Reading a Helical Interface: Mutations in a Minibinder against a DUF86 Protein

The target is a DUF86 domain-containing protein from Saprospirales, and the sequence used may be one domain of it. The binder is an 80-residue minibinder. No binding was measured for anything described here: the structures and the outcomes alike are computed.

Target sequence: MDNKIKQSLFDIENSIETVGEFMKEVNSFDEYLKHKMLRRAIEREIEIIGEAMNRILRVYPDIKIPDARKIIATRNKIIHGYDEVDDVVIYVIATKHLKDLRDSISKL

The site on the target is mostly helical. Phe29, Val88, Val89, Tyr91 and Val92 offer nonpolar and aromatic surface. Around them lie positive side chains, Arg69, Lys70, Lys77 and Lys96, along with His97 and the negative Asp86. A binder therefore meets greasy patches bordered by charge.

Starting binder sequence: DDDIEEEAEFLLELADDVLDGDYDDEDALPVLIRLEEKLEKILEEMEDPPDIRFALLRLFKDIIYYYKYIKKKKKKKKKQ

Folding the sequences together gives this model.
């Protein structure tokens, strides 16, 4: 893949790995809800991923990364939202969509 | 209102993603319940909700009820 986006791809992979390490500490949504600091840390990593995704899309607007829309939308909710952004939305992103994203960017 | 409709569609997409995911039953049900709660709040804020939005909410509630029913059957099988 083009050197112009290699750093952004690395940032995404690094943050996905970090979220995966955080999620090893919880076994369920109910446990996730109890760990406020863990939730904030995951939210920050999703912000990093969404910003890196935006940098990639500015260089290659037509690049095919299927989960980009959901992750960028979630990042925008985090930076514009109050505390009610959104324990459940973050959980689904962290447990489902980051896996799909990792697979998608590995094929670039 | 357009932002509200987009958020409702987003929550429905996430519910579908949970159903397609490899969550266990104990994890999927609380997630779906929380998503349904947020959808209800959004629909209450709509000034003129279209009939299709009510149908989507009813469908979502039916999905949650069905998932609860499956969970109860799995518990009975494990006890045998």
């Amino acid at each position: 893949m083009d050197n112009k986006i290699k750093q952004s791809l690395f940032d995404i992979e690094n943050s996905i790995e970090t979220v995966g390490e955080f999620m090893k500490e919880v076994n369920s949504f109910d446990e996730y809800l109890k760990h406020k600091m863990l939730r904030r840390a995951i939210e920050r990593e999703i912000e990093i991923i969404g910003e890196a995704m935006n940098r990639i899309l500015r260089v290659y607007p037509d690049i095919k990364i299927p989960d980009a829309r959901k992750i960028i939308a979630t990042r925008n909710k985090i930076i514009h939202g109050y505390d009610e952004v959104d324990d459940v939305v973050i959980y689904v992103i962290a447990t489902k969509h980051l896996k799909d994203l990792r697979d998608s960017i590995s094929k670039l | 209102d357009d932002d509200i409709e987009e958020e409702a569609e987003f929550l429905l997409e996430l519910a579908d993603d949970v159903l397609d995911g490899d969550y266990d039953d104990e994890d999927a049900l609380p997630v779906l319940i929380r998503l349904e709660e947020k959808l209800e709040k959004i629909l209450e804020e709509m000034e003129d909700p279209p009939d299709i939005r009510f149908a989507l909410l009813r469908l979502f509630k039916d999905i949650i009820y069905y998932y609860k029913y499956i969970k109860k059957k799995k518990k009975k099988k494990k006890k045998q």

In the starting model, two binder helices and the loop between them cover this site. From helix 1, Phe10 and Leu14 touch the target's Val89, while Glu13 and Asp17 pair with Arg69 and Lys70. Tyr23, in the loop, hydrogen-bonds to Thr95. From helix 2, Asp27, Val31, Arg34, Leu35 and Lys38 reach Phe29, Val88 and their neighbors. This design is the first running best. Each candidate below is made from the running best of its moment and compared with it.

If the binder undergoes Val31 to Thr, its complex with the target is predicted to form far less readily. Val31, in helix 2, sits against the target's Phe29, Val88 and Tyr91. With Thr there, the model finds no arrangement it can trust, so no new contacts can be read. Probably the polar hydroxyl suits this nonpolar pocket poorly. The running best is unchanged.

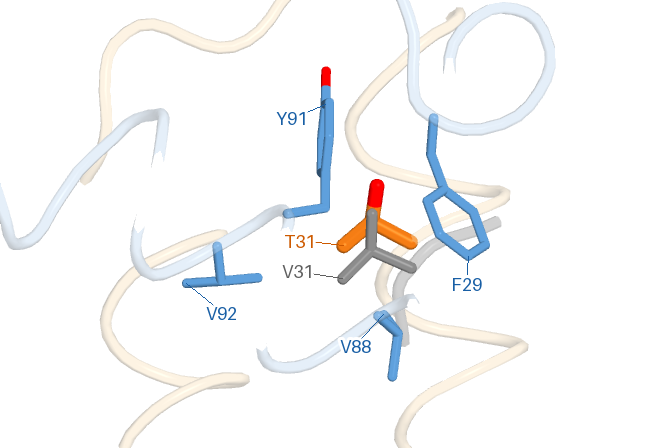
Val31 to Thr on the binder, with the old side chain gray, the new one orange, and the target's Phe29, Val88, Tyr91 and Val92 blue. Throughout, dashed lines are the polar contacts of just the one model drawn; the text goes by what most predictions agree on, which may be fewer bonds.

Carrying Glu13 to Gly, the binder is probably no different a binder from the running best. Glu13, in helix 1, forms a salt bridge with the target's Arg69; Gly has no side chain to replace it and only grazes Lys70. The prediction implies that this one charge pair contributes little by itself. The mutation is not carried forward.

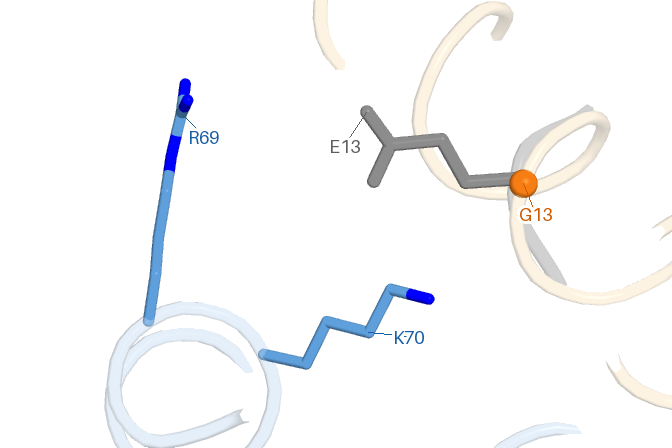
Glu13 to Gly on the binder, near the target's Arg69 and Lys70.

Our model suggests that Val31 to Ile enhances recognition of the target. Ile31 touches the same three target residues as Val31 did: Phe29, Val88 and Tyr91. Elsewhere, Arg34 loses its salt bridge with Asp87, Lys38 loses its contact with Val88, and Glu7 no longer sits near the like-charged Asp86. The likeliest reason for the gain is that Ile is larger and still nonpolar, so it can fill more of the pocket. Ile31 joins the running best.

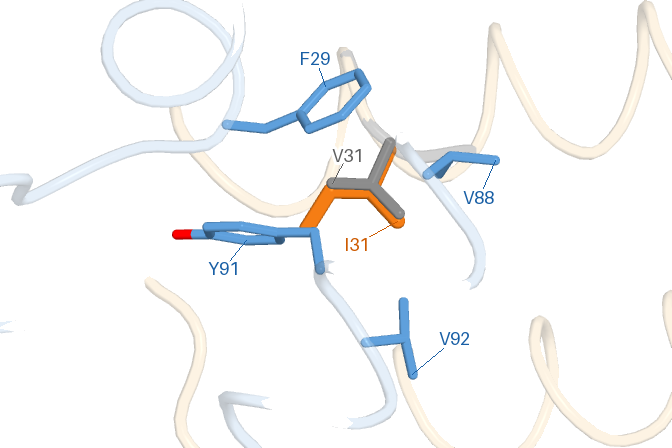
Val31 to Ile on the binder, facing the target's Phe29, Val88, Tyr91 and Val92.

If the binder undergoes Gly21 to Ala together with Leu35 to Phe, its complex with the target is predicted to form more readily. In the loop, Gly21 had only a marginal contact with the target's Lys96, and Ala21 rests against it. In helix 2, Leu35 touched Val88, and Phe35 reaches both Val88 and Val92. Phe10 also gains Lys77, although Asp27 loses its hydrogen bonds to Phe29 and Tyr91. Added nonpolar contact may explain the gain, but the two mutations cannot be credited separately. Both are kept.

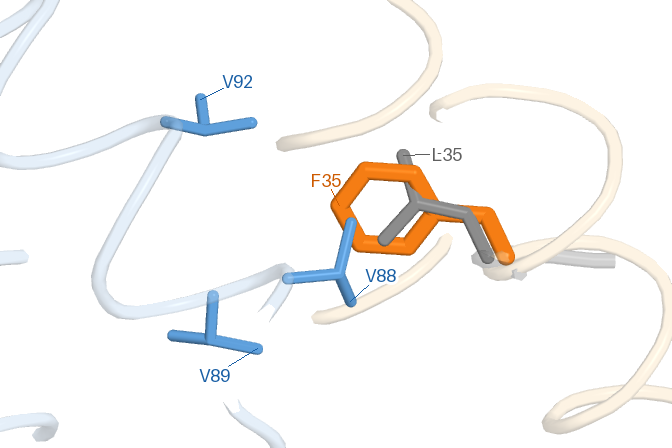
Leu35 to Phe on the binder, beside the target's Val88, Val89 and Val92.

Carrying Tyr23 to Gln and Arg34 to Ser, the binder is probably a far weaker binder than the running best. Tyr23, in the loop, hydrogen-bonds to the target's Thr95 and lies against Thr95 and Lys96. Arg34, in helix 2, covers Phe29 and Val88 and pairs with Asp86. The model gives no dependable placement for the replacements. Gln lacks an aromatic ring and Ser is short and uncharged, so either loss could matter; the pair does not show which does. Neither is kept.

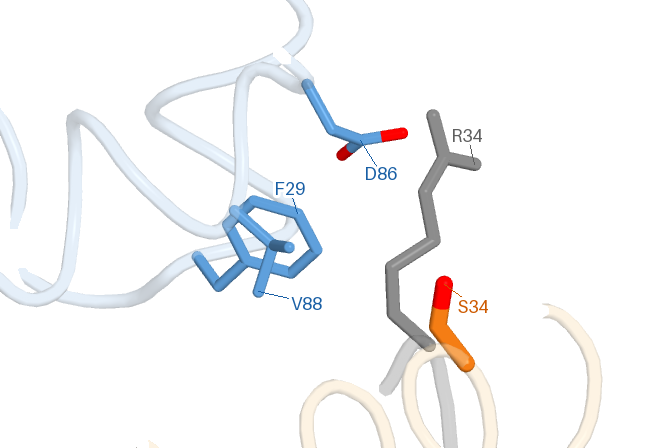
Arg34 to Ser on the binder, laid onto the earlier design's pose, with the target's Phe29, Asp86 and Val88.

Our model suggests that Asp17 to Val strongly hinders recognition of the target. In helix 1, Asp17 forms a salt bridge with the target's Lys70, hydrogen-bonds to His97 and touches Lys96. With Val17, the predicted pose is too uncertain to interpret. Val has no charge to offer this positive neighborhood, which is the probable reason. Asp17 stays.

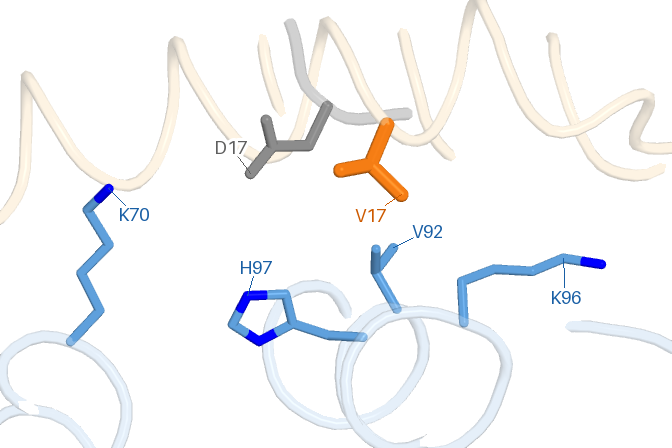
Asp17 to Val on the binder, near the target's Lys70, Val92, Lys96 and His97.

If the binder undergoes Asp27 to Asn together with Pro30 to Ala, its complex with the target is predicted to form more readily. Both positions are in helix 2. Asp27 touched only the target's Ser28 in the running best; Asn27 keeps that contact and hydrogen-bonds to Tyr91 and to the backbone of Phe29. Residue 30 stays at the fringe of Phe29 and Asp30 either way, and Glu7 loses its salt bridge with Lys77. The polar, uncharged Asn27 may account for the gain, but nothing here separates it from Ala30. Both enter the running best.

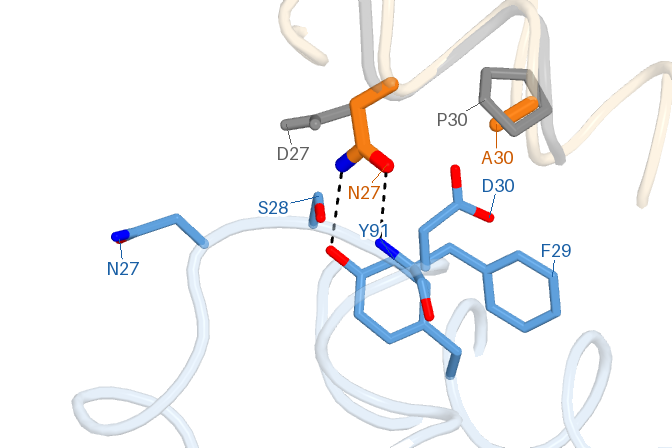
Asp27 to Asn and Pro30 to Ala on the binder, near the target's Asn27, Ser28, Phe29, Asp30 and Tyr91.

Carrying Met46 to Asp, the binder is probably a far weaker binder than the running best. Residue 46, in helix 2, has no lasting contact with the target before or after. Phe10 loses Lys77 and Arg34 loses its salt bridge with Asp86, but these changes alone do not clearly explain so large a drop. Exchanging a nonpolar side chain for a charged one might disturb the binder itself, though the contacts cannot show that. Met46 remains.

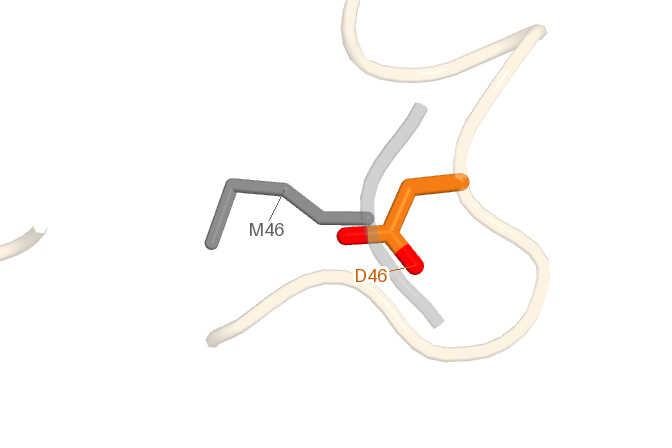
Met46 to Asp on the binder, with the old binder laid onto the new pose and no target residue close enough to be drawn.

Our model suggests that Phe10 to Tyr hinders recognition of the target. Phe10, in helix 1, lies against the target's Lys70, Ala73, Lys77 and Val89. Tyr10 keeps all of these but Lys77 and adds hydrogen bonds to Thr74 and to the backbone of Lys70, while Arg34 loses its salt bridge with Asp86. The new hydrogen bonds evidently do not compensate in the prediction, perhaps because a polar hydroxyl fits less well in a spot that suits a plain ring. Phe10 is retained.

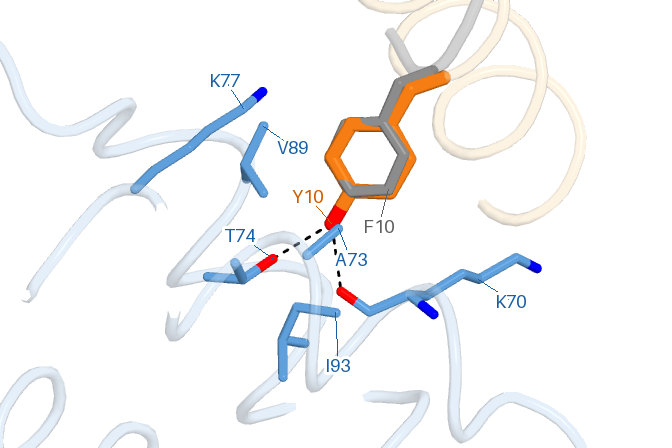
Phe10 to Tyr on the binder, among the target's Lys70, Ala73, Thr74, Lys77, Val89 and Ile93.

If the binder undergoes Asp17 to Tyr together with Arg34 to Ile, its complex with the target is predicted to form far less readily. Tyr17 still touches the target's Lys96 and His97 and gains a hydrogen bond to Asp100, but the salt bridge with Lys70 is gone. Ile34 keeps Phe29 and Val88 yet cannot pair with Asp86. The whole pose shifts, and Phe10 loses Ala73 and Lys77. Two charge pairs vanish at once, a plausible cause whose shares cannot be divided. Neither mutation is adopted.

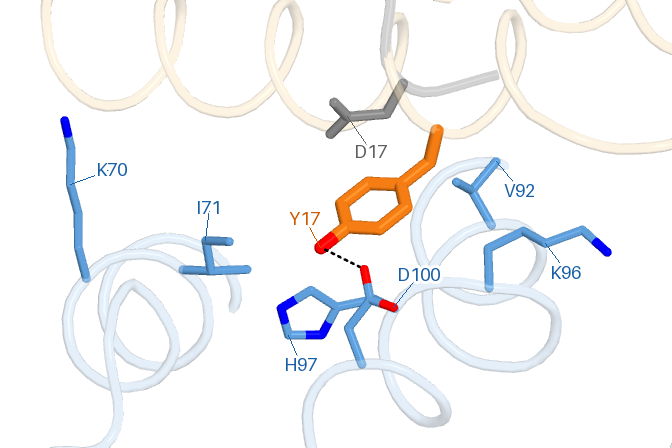
Asp17 to Tyr on the binder, near the target's Lys70, Ile71, Val92, Lys96, His97 and Asp100.

Carrying Lys38 to Asp, the binder is probably no different a binder from the running best. Lys38, in helix 2, forms a salt bridge with the target's Asp86; Asp38 puts a like charge beside it. Glu13 also loses a salt bridge with Lys70. Such a reversal would ordinarily be expected to hurt, and the contacts do not explain why it is predicted not to. Lys38 stays in the running best.

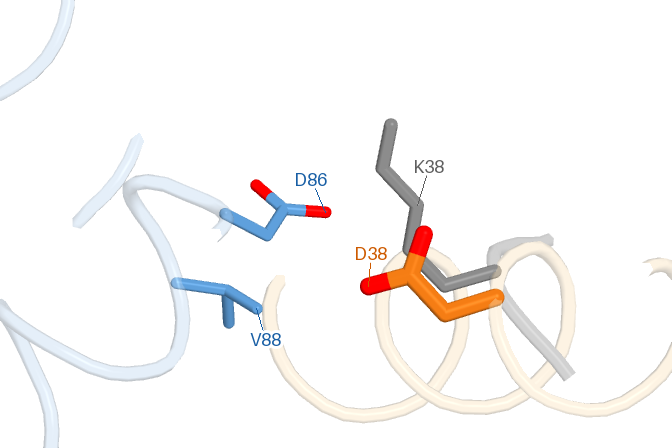
Lys38 to Asp on the binder, beside the target's Asp86 and Val88.

Our model suggests that Phe10 to Leu combined with Leu14 to Lys strongly hinders recognition of the target. Both residues are in helix 1, where Phe10 covers Lys70, Ala73, Lys77 and Val89 of the target and Leu14 touches Val89. The model cannot place the new side chains reliably. Lys14 would bring a charge to a nonpolar contact, and Leu10 lacks the aromatic ring; which matters more is unresolved. The running best stands.

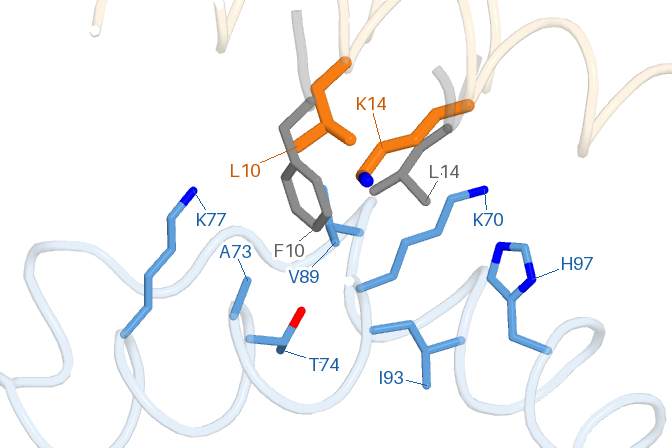
Phe10 to Leu and Leu14 to Lys on the binder, near the target's Lys70, Ala73, Thr74, Lys77, Val89, Ile93 and His97.

If the binder undergoes Phe10 to Arg, its complex with the target is predicted to form far less readily. The ring that covered the target's Lys70, Ala73, Lys77 and Val89 is lost, and no trustworthy pose replaces it. Arg is positive, as are Lys70 and Lys77, so repulsion is a likely contributor. Phe10 is kept.

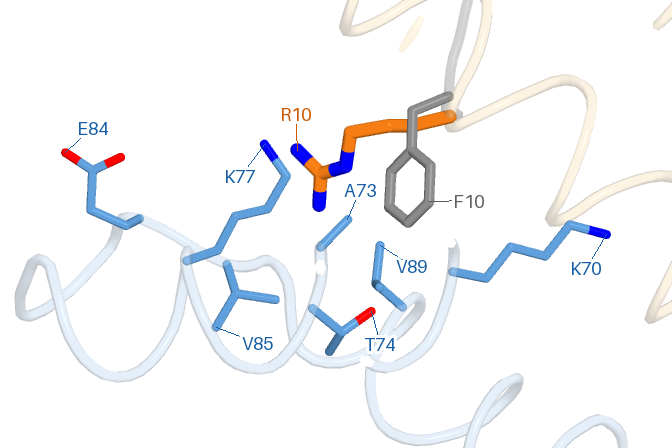
Phe10 to Arg on the binder, laid onto the earlier design's pose, with the target's Lys70, Ala73, Thr74, Lys77, Glu84, Val85 and Val89.

Carrying Asn27 to Lys, the binder is probably a far weaker binder than the running best. The binder's Asn27 touches the target's Ser28 and hydrogen-bonds to Tyr91 and the backbone of Phe29. Lys27 retains only Tyr91. Salt bridges from Glu13 to Lys70 and from Arg34 to Asp86 disappear too. The long, charged Lys seems a poor substitute for the compact, neutral Asn. The mutation is dropped.

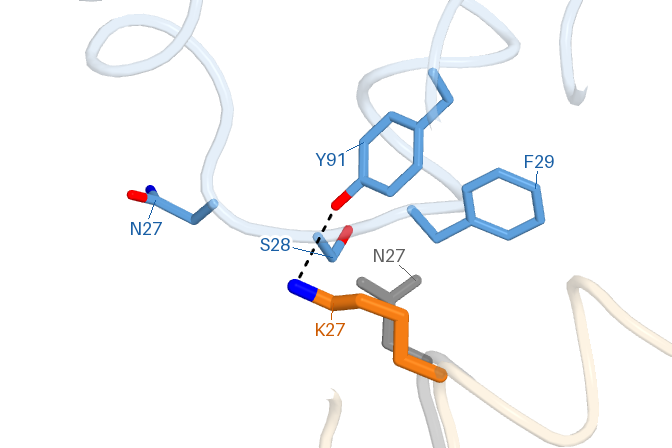
Asn27 to Lys on the binder, near the target's Asn27, Ser28, Phe29 and Tyr91.

Our model suggests that Asn27 to Lys combined with Ala30 to Asn strongly hinders recognition of the target. Here the binder's Lys27 hydrogen-bonds only to the backbone of the target's own Asn27, losing Ser28, Phe29 and Tyr91. Asn30 remains at the edge of Phe29 and Asp30, as Ala30 was. Phe35 gains Val89, but Ile31 loses Phe29 and Arg34 loses Asp86. Since Lys27 alone is also predicted to be very harmful, it is probably a large part of the problem; the effect of Asn30 is unknown. Neither is kept.

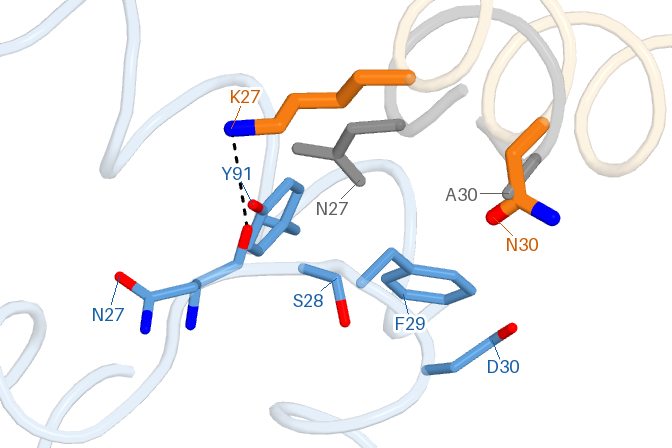
Asn27 to Lys and Ala30 to Asn on the binder, near the target's Asn27, Ser28, Phe29, Asp30 and Tyr91.

If the binder undergoes Asp24 to Pro together with Ile31 to Val, its complex with the target is predicted to form as readily. Residue 24, in the loop, has no lasting target contact in either form. Val31 keeps Phe29 and Tyr91 but loses Val88, as expected of a smaller side chain. Tyr23 gains Tyr91, Val18 loses Val92, and Arg34 trades Asp86 for Asp87. Whether Pro24 offsets a cost from Val31 cannot be told. Asp24 and Ile31 stay.

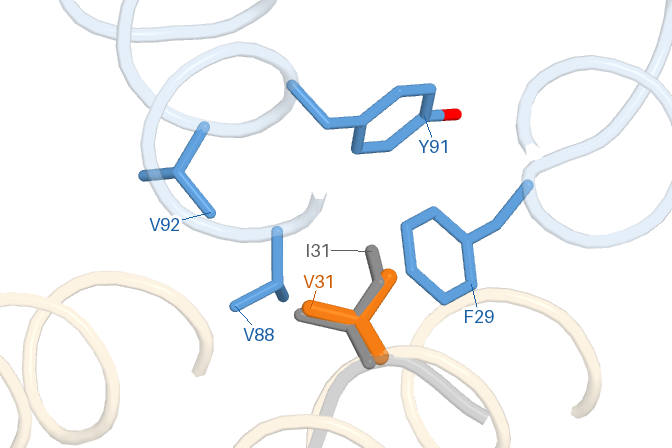
Ile31 to Val on the binder, facing the target's Phe29, Val88, Tyr91 and Val92.

Carrying Leu43 to Ala, the binder is probably a stronger binder than the running best. Residue 43, in helix 2, has no steady contact with the target before or after, and the only recorded change is that Val18 loses Val92. The contacts therefore do not explain the gain. Ala43 joins the running best.

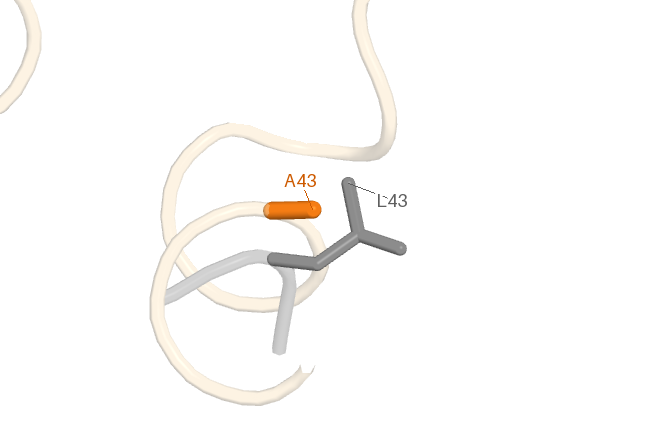
Leu43 to Ala on the binder, with no target residue close enough to be drawn.

Our model suggests that Leu14 to Asp combined with Tyr23 to Phe strongly hinders recognition of the target. Leu14 touches the target's Val89, and Tyr23 hydrogen-bonds to Thr95 while lying against it. The model offers no reliable pose for the pair. Asp14 would set a charge against a nonpolar residue, and Phe23 lacks the hydroxyl needed for that hydrogen bond; their effects remain entangled. Both are set aside.

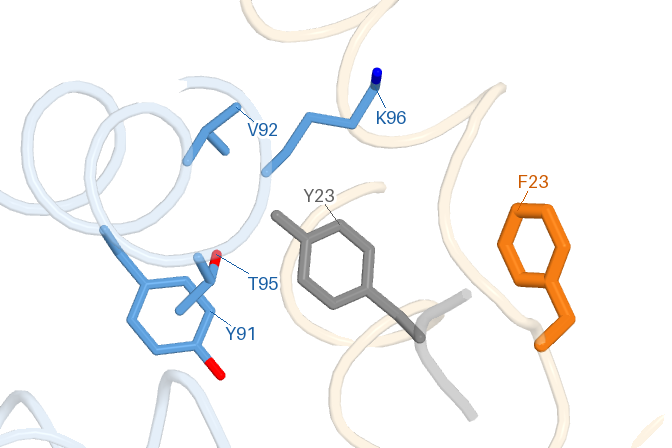
Tyr23 to Phe on the binder, laid onto the earlier design's pose, with the target's Tyr91, Val92, Thr95 and Lys96.

The overall best is thus the running best that carries Ala21, Asn27, Ala30, Ile31, Phe35 and Ala43. It is predicted to bind far better than the starting design, through an interface the model places with confidence.

Final binder sequence: DDDIEEEAEFLLELADDVLDADYDDENALAILIRFEEKLEKIAEEMEDPPDIRFALLRLFKDIIYYYKYIKKKKKKKKKQ

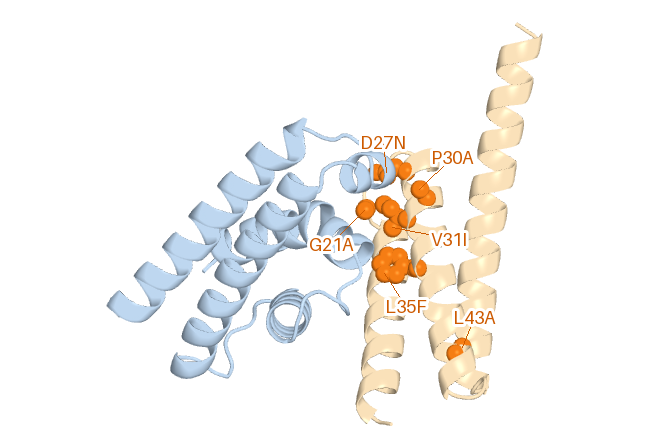
The whole final complex, with the target pale blue, the binder pale orange, and the side chains that differ from the start shown as orange spheres.

What this target wants, as far as the predictions go, is a nonpolar core with well-placed polar partners. At position 10 they favor Phe: Tyr is predicted to be worse and Arg far worse. At 31 they favor a branched nonpolar side chain, with Ile ahead of Val in the one direct comparison and Thr to be avoided. Phe35 accompanies a gain, but only alongside Ala21. Leu14 appears to suit Val89, though both charged replacements were tried with a second mutation.

Among the polar positions, Asp17 has the clearest support, facing Lys70 and His97. Asn27 suits the edge formed by Ser28, Phe29 and Tyr91, and Lys there is best avoided; its advantage over Asp is less certain, since it arrived with Ala30. Tyr23 and Arg34 are sensibly kept for their contacts with Thr95 and with Phe29, Val88 and Asp86, but no mutation tests either alone. Not every salt bridge matters equally: losing that of Glu13 or Lys38 is predicted to change little. Finally, positions away from the interface deserve care, since Asp46 is predicted to be very harmful and Ala43 helpful, for reasons the contacts do not reveal.